Designing a nanobody against PqqD

How can a binder cover oily side chains when charged ones lie right beside them? This mostly helical site on coenzyme PQQ synthesis protein D (PqqD) from Actinomycetota sets leucines and a phenylalanine among aspartates, glutamate and arginine, which are costly to strip of water. All structures and binding changes here are computed, not measured in a laboratory.

Target sequence: MAKASAVIKQSPEVISRAGPFGVVILAPRDIEPRLLEGSARLVWDLLSDWSTTENIAESLAELFGADHEVVARDVEMVINELIATEAIVVS

Starting nanobody: QWQLVESGGGLVQAGGSLRLSCTASGFTGIIKLAGWYRQTAGNEREWVAFITSADYTEYADSVKGRFTISRDNAKNTVYLQMNSLKPEDTAVYYCAALPRGSRGLSWGQGTPVTVSS

Predicted starting complex, target first:
Amino acid sequence: MAKASAVIKQSPEVISRAGPFGVVILAPRDIEPRLLEGSARLVWDLLSDWSTTENIAESLAELFGADHEVVARDVEMVINELIATEAIVVS
Amino acid sequence: QWQLVESGGGLVQAGGSLRLSCTASGFTGIIKLAGWYRQTAGNEREWVAFITSADYTEYADSVKGRFTISRDNAKNTVYLQMNSLKPEDTAVYYCAALPRGSRGLSWGQGTPVTVSS
């Protein structure tokens, strides 16, 4: 959905609460909260400020010493879900 | 130019504790993620722990329950509290950080830790 070069960030309209097991968010289009944990939580936290899917994937691949293509696909899946619920905004 | 400066390494007996510090000297921006890595001679650098600007933390399985990562934004400093140290924890420990707007990690120079039996 969003291009890898699109600049994206957590929506200021999301209600969130962090806890030890993850972060619970309620996005503008959601009728119920959802839990972000593991890699989804990490992607979410990296979107606390403007970034791109490409930059997030590159950073996470370096962080874990992982295959960039595999990481990029996983990051795209998370970001596409967040876009679908308007949990993130596009610049 | 800013840089990451590690300190707190040294020689410690097995079962002992050390606290490593990593300060982003000269940095005025936001660090989105910081972490600790370690490296033994002849091996690749391995990830130990990270902390995000939202205080989300994760640890390598080999250190869970023994090591704690934390940060103090007022001091631009990240800590690694290492308890119940084992000889296999002997390594050079490196701090890494991901500043806002950066494409990749910035690295410190490393601080050696030796755990004797």
């Amino acid at each position: 959905m969003a291009k890898a070069s699109a600049v994206i960030k957590q929506s200021p309209e999301v209600i969130s609460r962090a806890g030890p097991f993850g972060v619970v968010i309620l996005a503008p289009r959601d009728i119920e909260p959802r839990l972000l944990e593991g890699s989804a939580r990490l992607v979410w936290d990296l979107l606390s400020d403007w970034s791109t899917t490409e930059n997030i994937a590159e950073s996470l691949a370096e962080l874990f010493g992982a295959d960039h293509e595999v990481v990029a696909r996983d990051v795209e899946m998370v970001i596409n879900e967040l876009i679908a619920t308007e949990a993130i905004v596009v610049s | 130019q800013w840089q990451l400066v590690e300190s707190g390494g040294g020689l410690v007996q097995a079962g002992g504790s050390l606290r490593l510090s990593c300060t982003a000297s000269g940095f005025t921006g936001i660090i989105k993620l910081a972490g600790w890595y370690r490296q033994t001679a002849g091996n690749e650098r391995e990830w130990v722990a990270f902390i995000t600007s939202a205080d989300y933390t994760e640890y390598a399985d080999s250190v869970k329950g023994r090591f704690t990562i934390s940060r103090d934004n007022a001091k631009n400093t990240v800590y690694l509290q290492m308890n119940s140290l084992k000889p296999e924890d002997t390594a050079v420990y490196y701090c890494a950080a991901l500043p806002r707007g950066s494409r990749g990690l910035s690295w410190g120079q490393g601080t050696p830790v030796t755990v004797s039996s």

Numbering runs sequentially along each chain, without an antibody scheme. Initially, binder L33, Y37, W47, F50 and L105 together cover target L42, L46, L63 and F64, while binder T52 and R100 meet target D45 and D49. Each mutant is made from and compared with the baseline, the best design so far.

Problem: Do K32Y and Y56E together strengthen, weaken or preserve binding?

Solution: They weaken it greatly, by this estimate. In the baseline, K32 in CDR1 lies against target L46 and hydrogen-bonds to its backbone. Y56 in CDR2 rests on target R41 and L42 and bonds to the G38 backbone. The mutant cannot be placed reliably, so neither substitution can be singled out, and both are dropped.

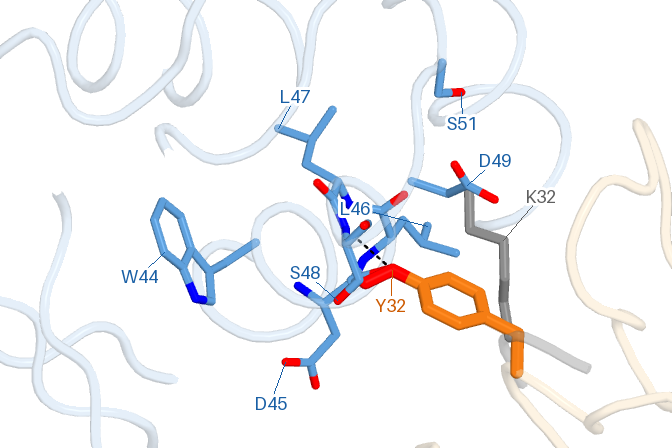
K32Y near target L46 and D49, with the old side chain gray, the new one orange and target residues blue. The close-ups each come from a single predicted structure, whose polar contacts are dashed; the discussion ignores those that don't recur across predictions.

Problem: Would T52Q tighten or loosen the grip on the target?

Solution: Loosen it sharply, the prediction says. T52 in CDR2 sits against target D45 and hydrogen-bonds to it. Glutamine can also form hydrogen bonds, but may be too long for this spacing. No dependable complex emerges, and threonine stays.

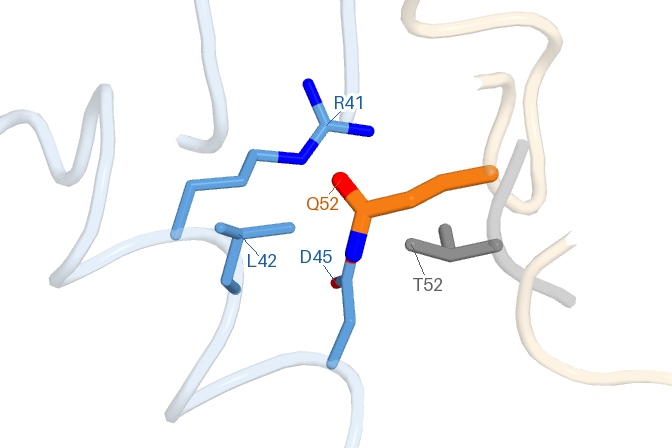
T52Q beside target R41, L42 and D45.

Problem: Tell me whether T52Y compromises binding.

Solution: Yes, predicted binding suffers severely. Tyrosine keeps a hydroxyl, but carries it beyond a large ring that probably cannot fit where threonine meets target D45. The mutant's placement is too uncertain to confirm this, and it is set aside.

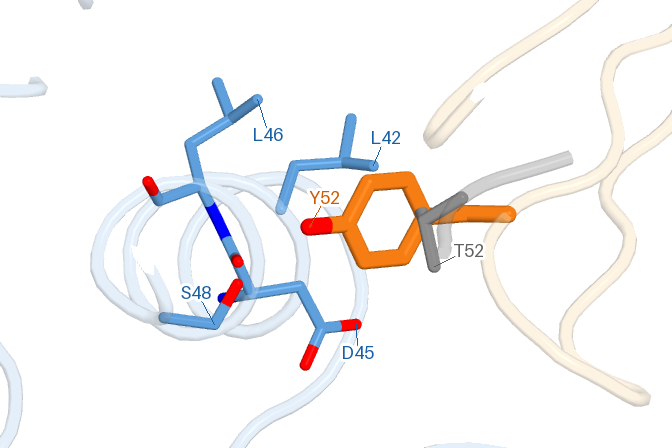
T52Y beside target L42, D45 and L46.

Problem: What is the best estimate for T52K with R100Y: stronger, weaker or unchanged binding?

Solution: Much weaker, as computed. The pair removes the threonine that bonds to target D45 and the CDR3 arginine that forms a salt bridge with target D49. With no trustworthy arrangement, the new contacts are unknown. The starting design remains the baseline.

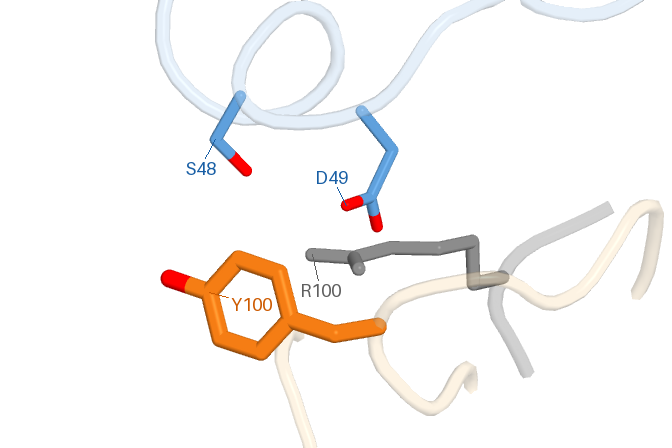
R100Y near target S48 and D49.

Problem: Would K32W with R100K tighten or loosen the grip?

Solution: The modelled grip loosens greatly, and neither is kept. Lysine preserves the positive charge that faces target D49, while tryptophan puts a broad ring in place of the slender chain that reaches the target L46 backbone. Crowding is plausible, but there is no reliable structure to show it.

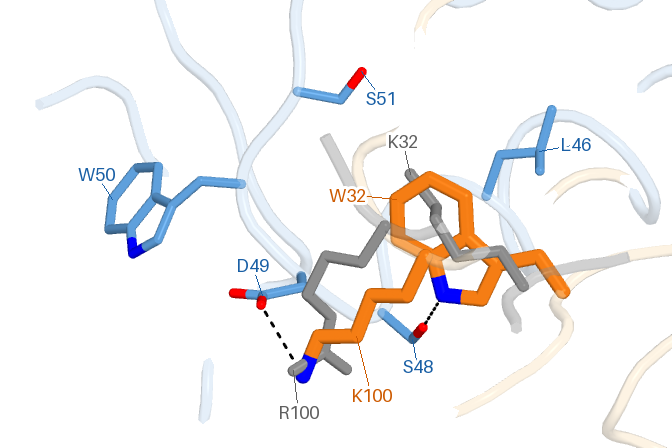
K32W and R100K near target L46, D49 and S51.

Problem: Tell me if T52K alone compromises binding.

Solution: Yes, it is predicted to weaken binding, and is discarded. Lysine still touches target D45 but loses the hydrogen bond. Binder K32 gains a salt bridge to target D49, yet binder L33 leaves target L63 and binder F50 leaves target L42. As with glutamine and tyrosine, size seems to be the difficulty, even when the charge is complementary.

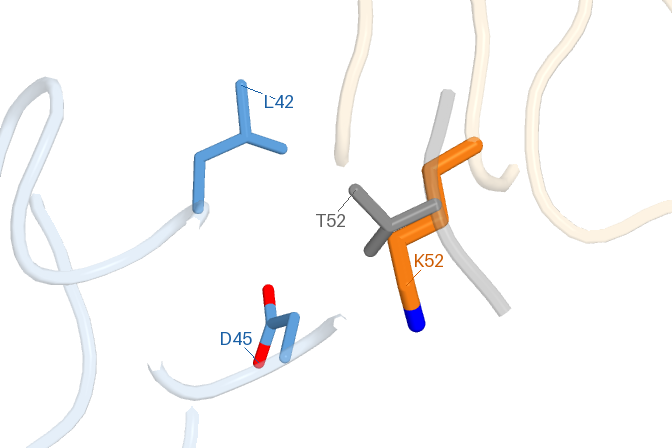
T52K beside target L42 and D45.

Problem: Does R100S strengthen, weaken or preserve binding?

Solution: It strengthens it, by this estimate, and joins the baseline. Arginine's packing and salt bridge with target D49 give way to a serine hydrogen bond. An exposed salt bridge often earns little because water competes for both charges, so a short polar group may serve this target loop more economically.

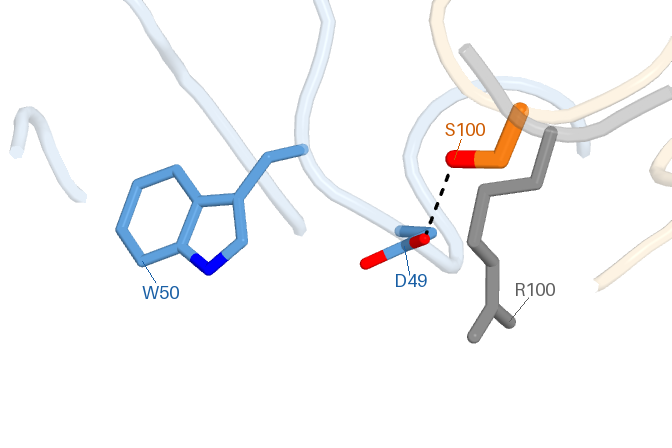
R100S near target D49 and W50.

Problem: Would P99L with L105P make the hold tighter or looser?

Solution: Tighter, in the prediction, and both CDR3 substitutions carry forward. Position 99 has no lasting target contact in either form. Proline, lacking a backbone NH, gives up leucine's backbone bond to target E62, but still covers E62 and L63 and adds S59. Binder L33 gains target L42, and binder W107 gains target L63. Binder K32 moves its hydrogen bond from target L46 to S51, while binder F50 loses target L63 and binder S100 its bond to target D49. Relocating the proline may reshape the loop, though neither substitution is tested alone.

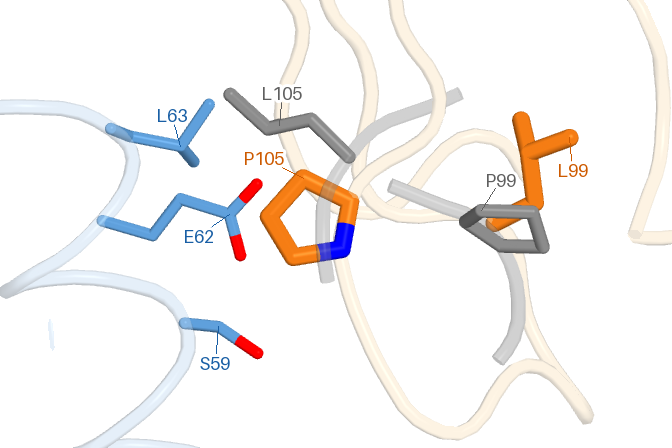
L105P and P99L with target S59, E62 and L63.

Problem: Tell me whether R103S with P105I compromises binding.

Solution: Yes, computed binding falls, so the baseline stands. Binder R103 only grazes target N55 and S59, and serine grazes just N55. Isoleucine keeps proline's partners, but binder W107 loses its contact with target L63. Proline's rigidity may help position that neighbor, although R103S could also contribute.

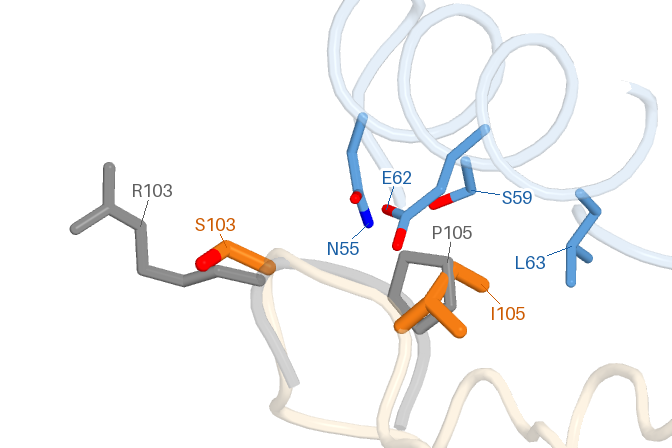
P105I and R103S with target N55, S59, E62 and L63.

Problem: Do A54G and S100A strengthen, weaken or preserve binding?

Solution: They roughly preserve it, by this estimate. Binder position 54 goes from brushing target R41 and D45 to bonding with R41 through its backbone, and A100 settles against target D49, which serine now only skims. Binder S53 adds a bond to the target D45 backbone, and binder Y56 meets target G38. These extra contacts bring no clear gain, and the pair is not adopted.

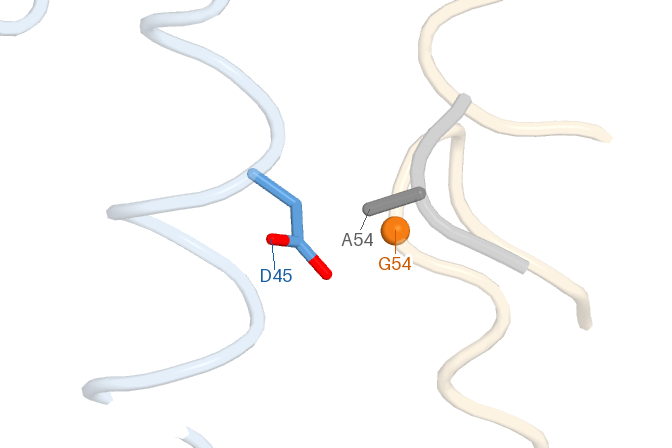
A54G beside target D45.

Problem: Would Y56R with P105Y tighten or loosen the grip?

Solution: It is expected to loosen it drastically. Arginine brings positive charge where tyrosine lies on target R41 and L42, and a bulky ring replaces proline against target S59, E62 and L63. Repulsion and crowding are both possible, but no credible complex is available to distinguish them. Both are rejected.

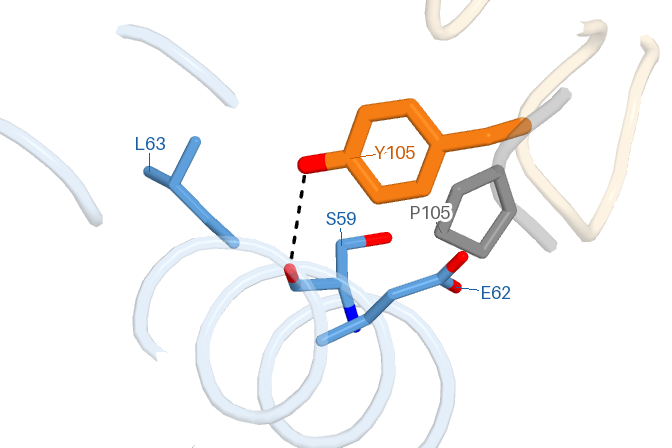
P105Y beside target S59, E62 and L63.

Problem: Tell me if Y56A compromises binding.

Solution: Yes, heavily, according to the prediction. Alanine scarcely reaches target R41 and D45, and the ring's packing on R41 and L42 disappears. A new bond from binder S53 to the target D45 backbone does not compensate. Tyrosine stays, its broad face apparently suited to the hydrocarbon parts of arginine and leucine.

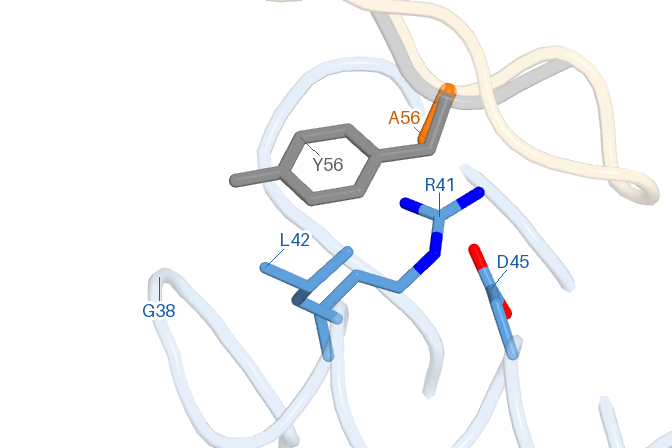
Y56A with target G38, R41, L42 and D45.

Problem: Is binding likely to be stronger, weaker or the same with L98N?

Solution: Far weaker, by this estimate, so leucine remains. L98 in CDR3 rests on target S59, whereas asparagine hydrogen-bonds to S59 and touches target L46. Meanwhile binder K32, L33 and W107 lose their respective contacts with target S51, L42 and L63. Burying an amide beside the leucine patch probably costs more than its hydrogen bond repays.

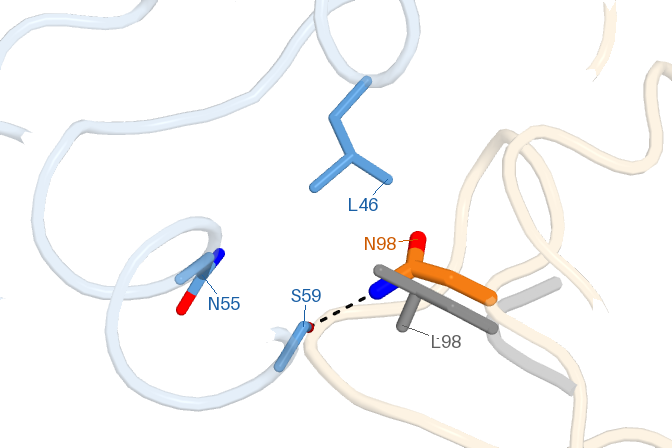
L98N among target L46, N55 and S59.

Problem: Would L98W with G104T tighten or loosen the hold?

Solution: Loosen it, as modelled, and neither is retained. Tryptophan extends beyond target S59 to E62 and L63, while T104 loses glycine's faint touch on S59. Other contacts appear, including a salt bridge from binder R103 to target E54. However, binder L33 and Y37 lose their packing on target L42 and L63 respectively, and binder K32 its bond to target S51. The added bulk may displace useful neighbors.

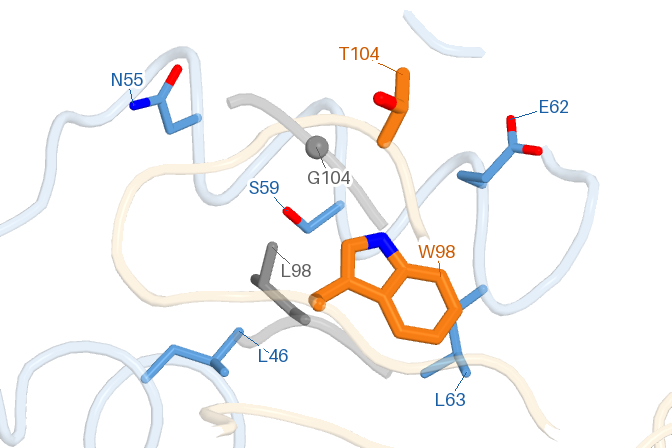
L98W and G104T with target L46, S59, E62 and L63.

Problem: Tell me whether S53H with S100N compromises binding.

Solution: No, predicted binding is about the same, and the baseline is unchanged. Histidine keeps serine's bond to target S48, and adds packing on target D45 and a bond to its backbone. Asparagine turns a glancing contact with target D49 into packing and a hydrogen bond. Binder A54 and Y56 also gain bonds, but binder K32 loses its packing on target L46 and bond to S51, perhaps cancelling the gains.

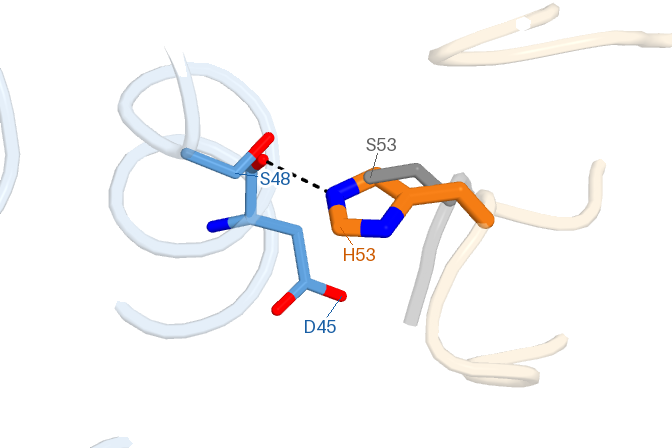
S53H beside target D45 and S48.

Problem: Do L33F and L98I strengthen, weaken or preserve binding?

Solution: They strengthen it, by this estimate, and both enter the baseline. In CDR1, F33 keeps target L42 and L63 and exchanges L46 for F64. I98 keeps target S59 and adds L46 and L63. Binder K32 returns its bond from target S51 to the L46 backbone, and binder S100 closes on target D49. The new nonpolar shapes seem to share the oily patch more effectively, though the credit belongs to the pair.

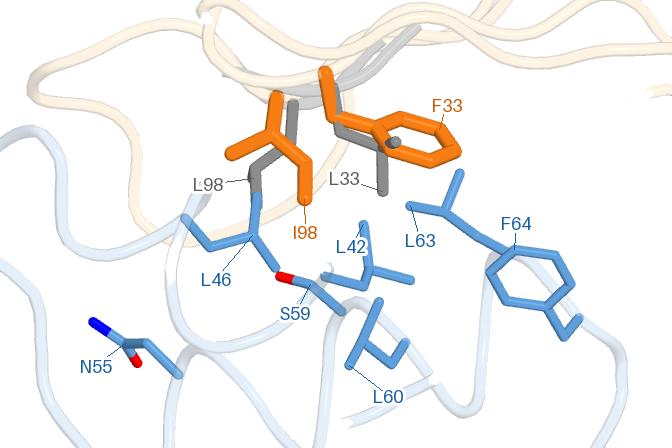
L33F and L98I with target L42, L46, S59, L63 and F64.

Problem: Would S100G with P105I tighten or loosen the grip?

Solution: Loosen it greatly, the calculation suggests, so both are dropped. Glycine hardly reaches target D49, where serine sits closely, while isoleucine retains proline's contacts with target S59, E62 and L63. These small differences do not explain so large a loss. Both substitutions free the backbone, which may make CDR3 harder to hold in shape.

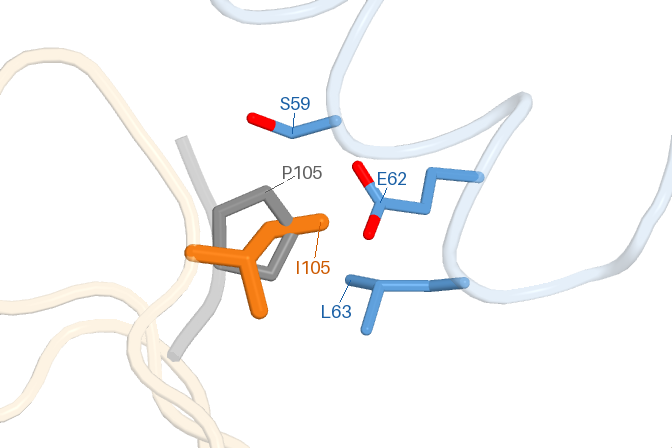
P105I beside target S59, E62 and L63.

The best design overall carries L33F, L98I, P99L, R100S and L105P. It has a confidently modelled interface and is predicted to bind far better than the start.

Final sequence: QWQLVESGGGLVQAGGSLRLSCTASGFTGIIKFAGWYRQTAGNEREWVAFITSADYTEYADSVKGRFTISRDNAKNTVYLQMNSLKPEDTAVYYCAAILSGSRGPSWGQGTPVTVSS

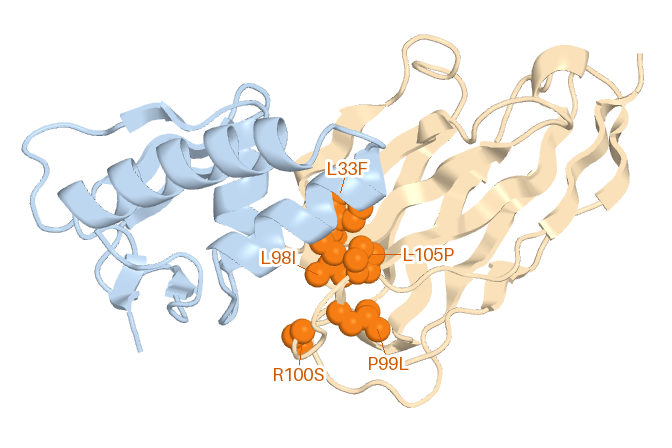
The final complex, with the target pale blue, the binder pale orange and side chains that differ from the start as orange spheres.

What, then, does this target want? The predictions favor fitted nonpolar cover for target L42, L46, L63 and F64, supplied by binder F33, F50, I98 and P105 with framework Y37, W47 and W107. Around that core, they favor a small hydrogen-bonding threonine at binder position 52 for target D45, and an aromatic ring at 56 for target R41 and L42. Binder K32 stays at the target L46 backbone, although its replacements are tested only in pairs. Facing target D49, serine at binder position 100 outperforms arginine, and alanine and asparagine appear tolerable in combination with other changes.

The predictions argue against larger residues at binder position 52, removing the ring at 56 and placing a polar amide at 98. Paired substitutions also suggest caution with bulky rings at 32 or 98 and with replacing P105. Overall, they favor close fit and probably a well-restrained CDR3, while an extra hydrogen bond or opposite charge is no guarantee of improvement.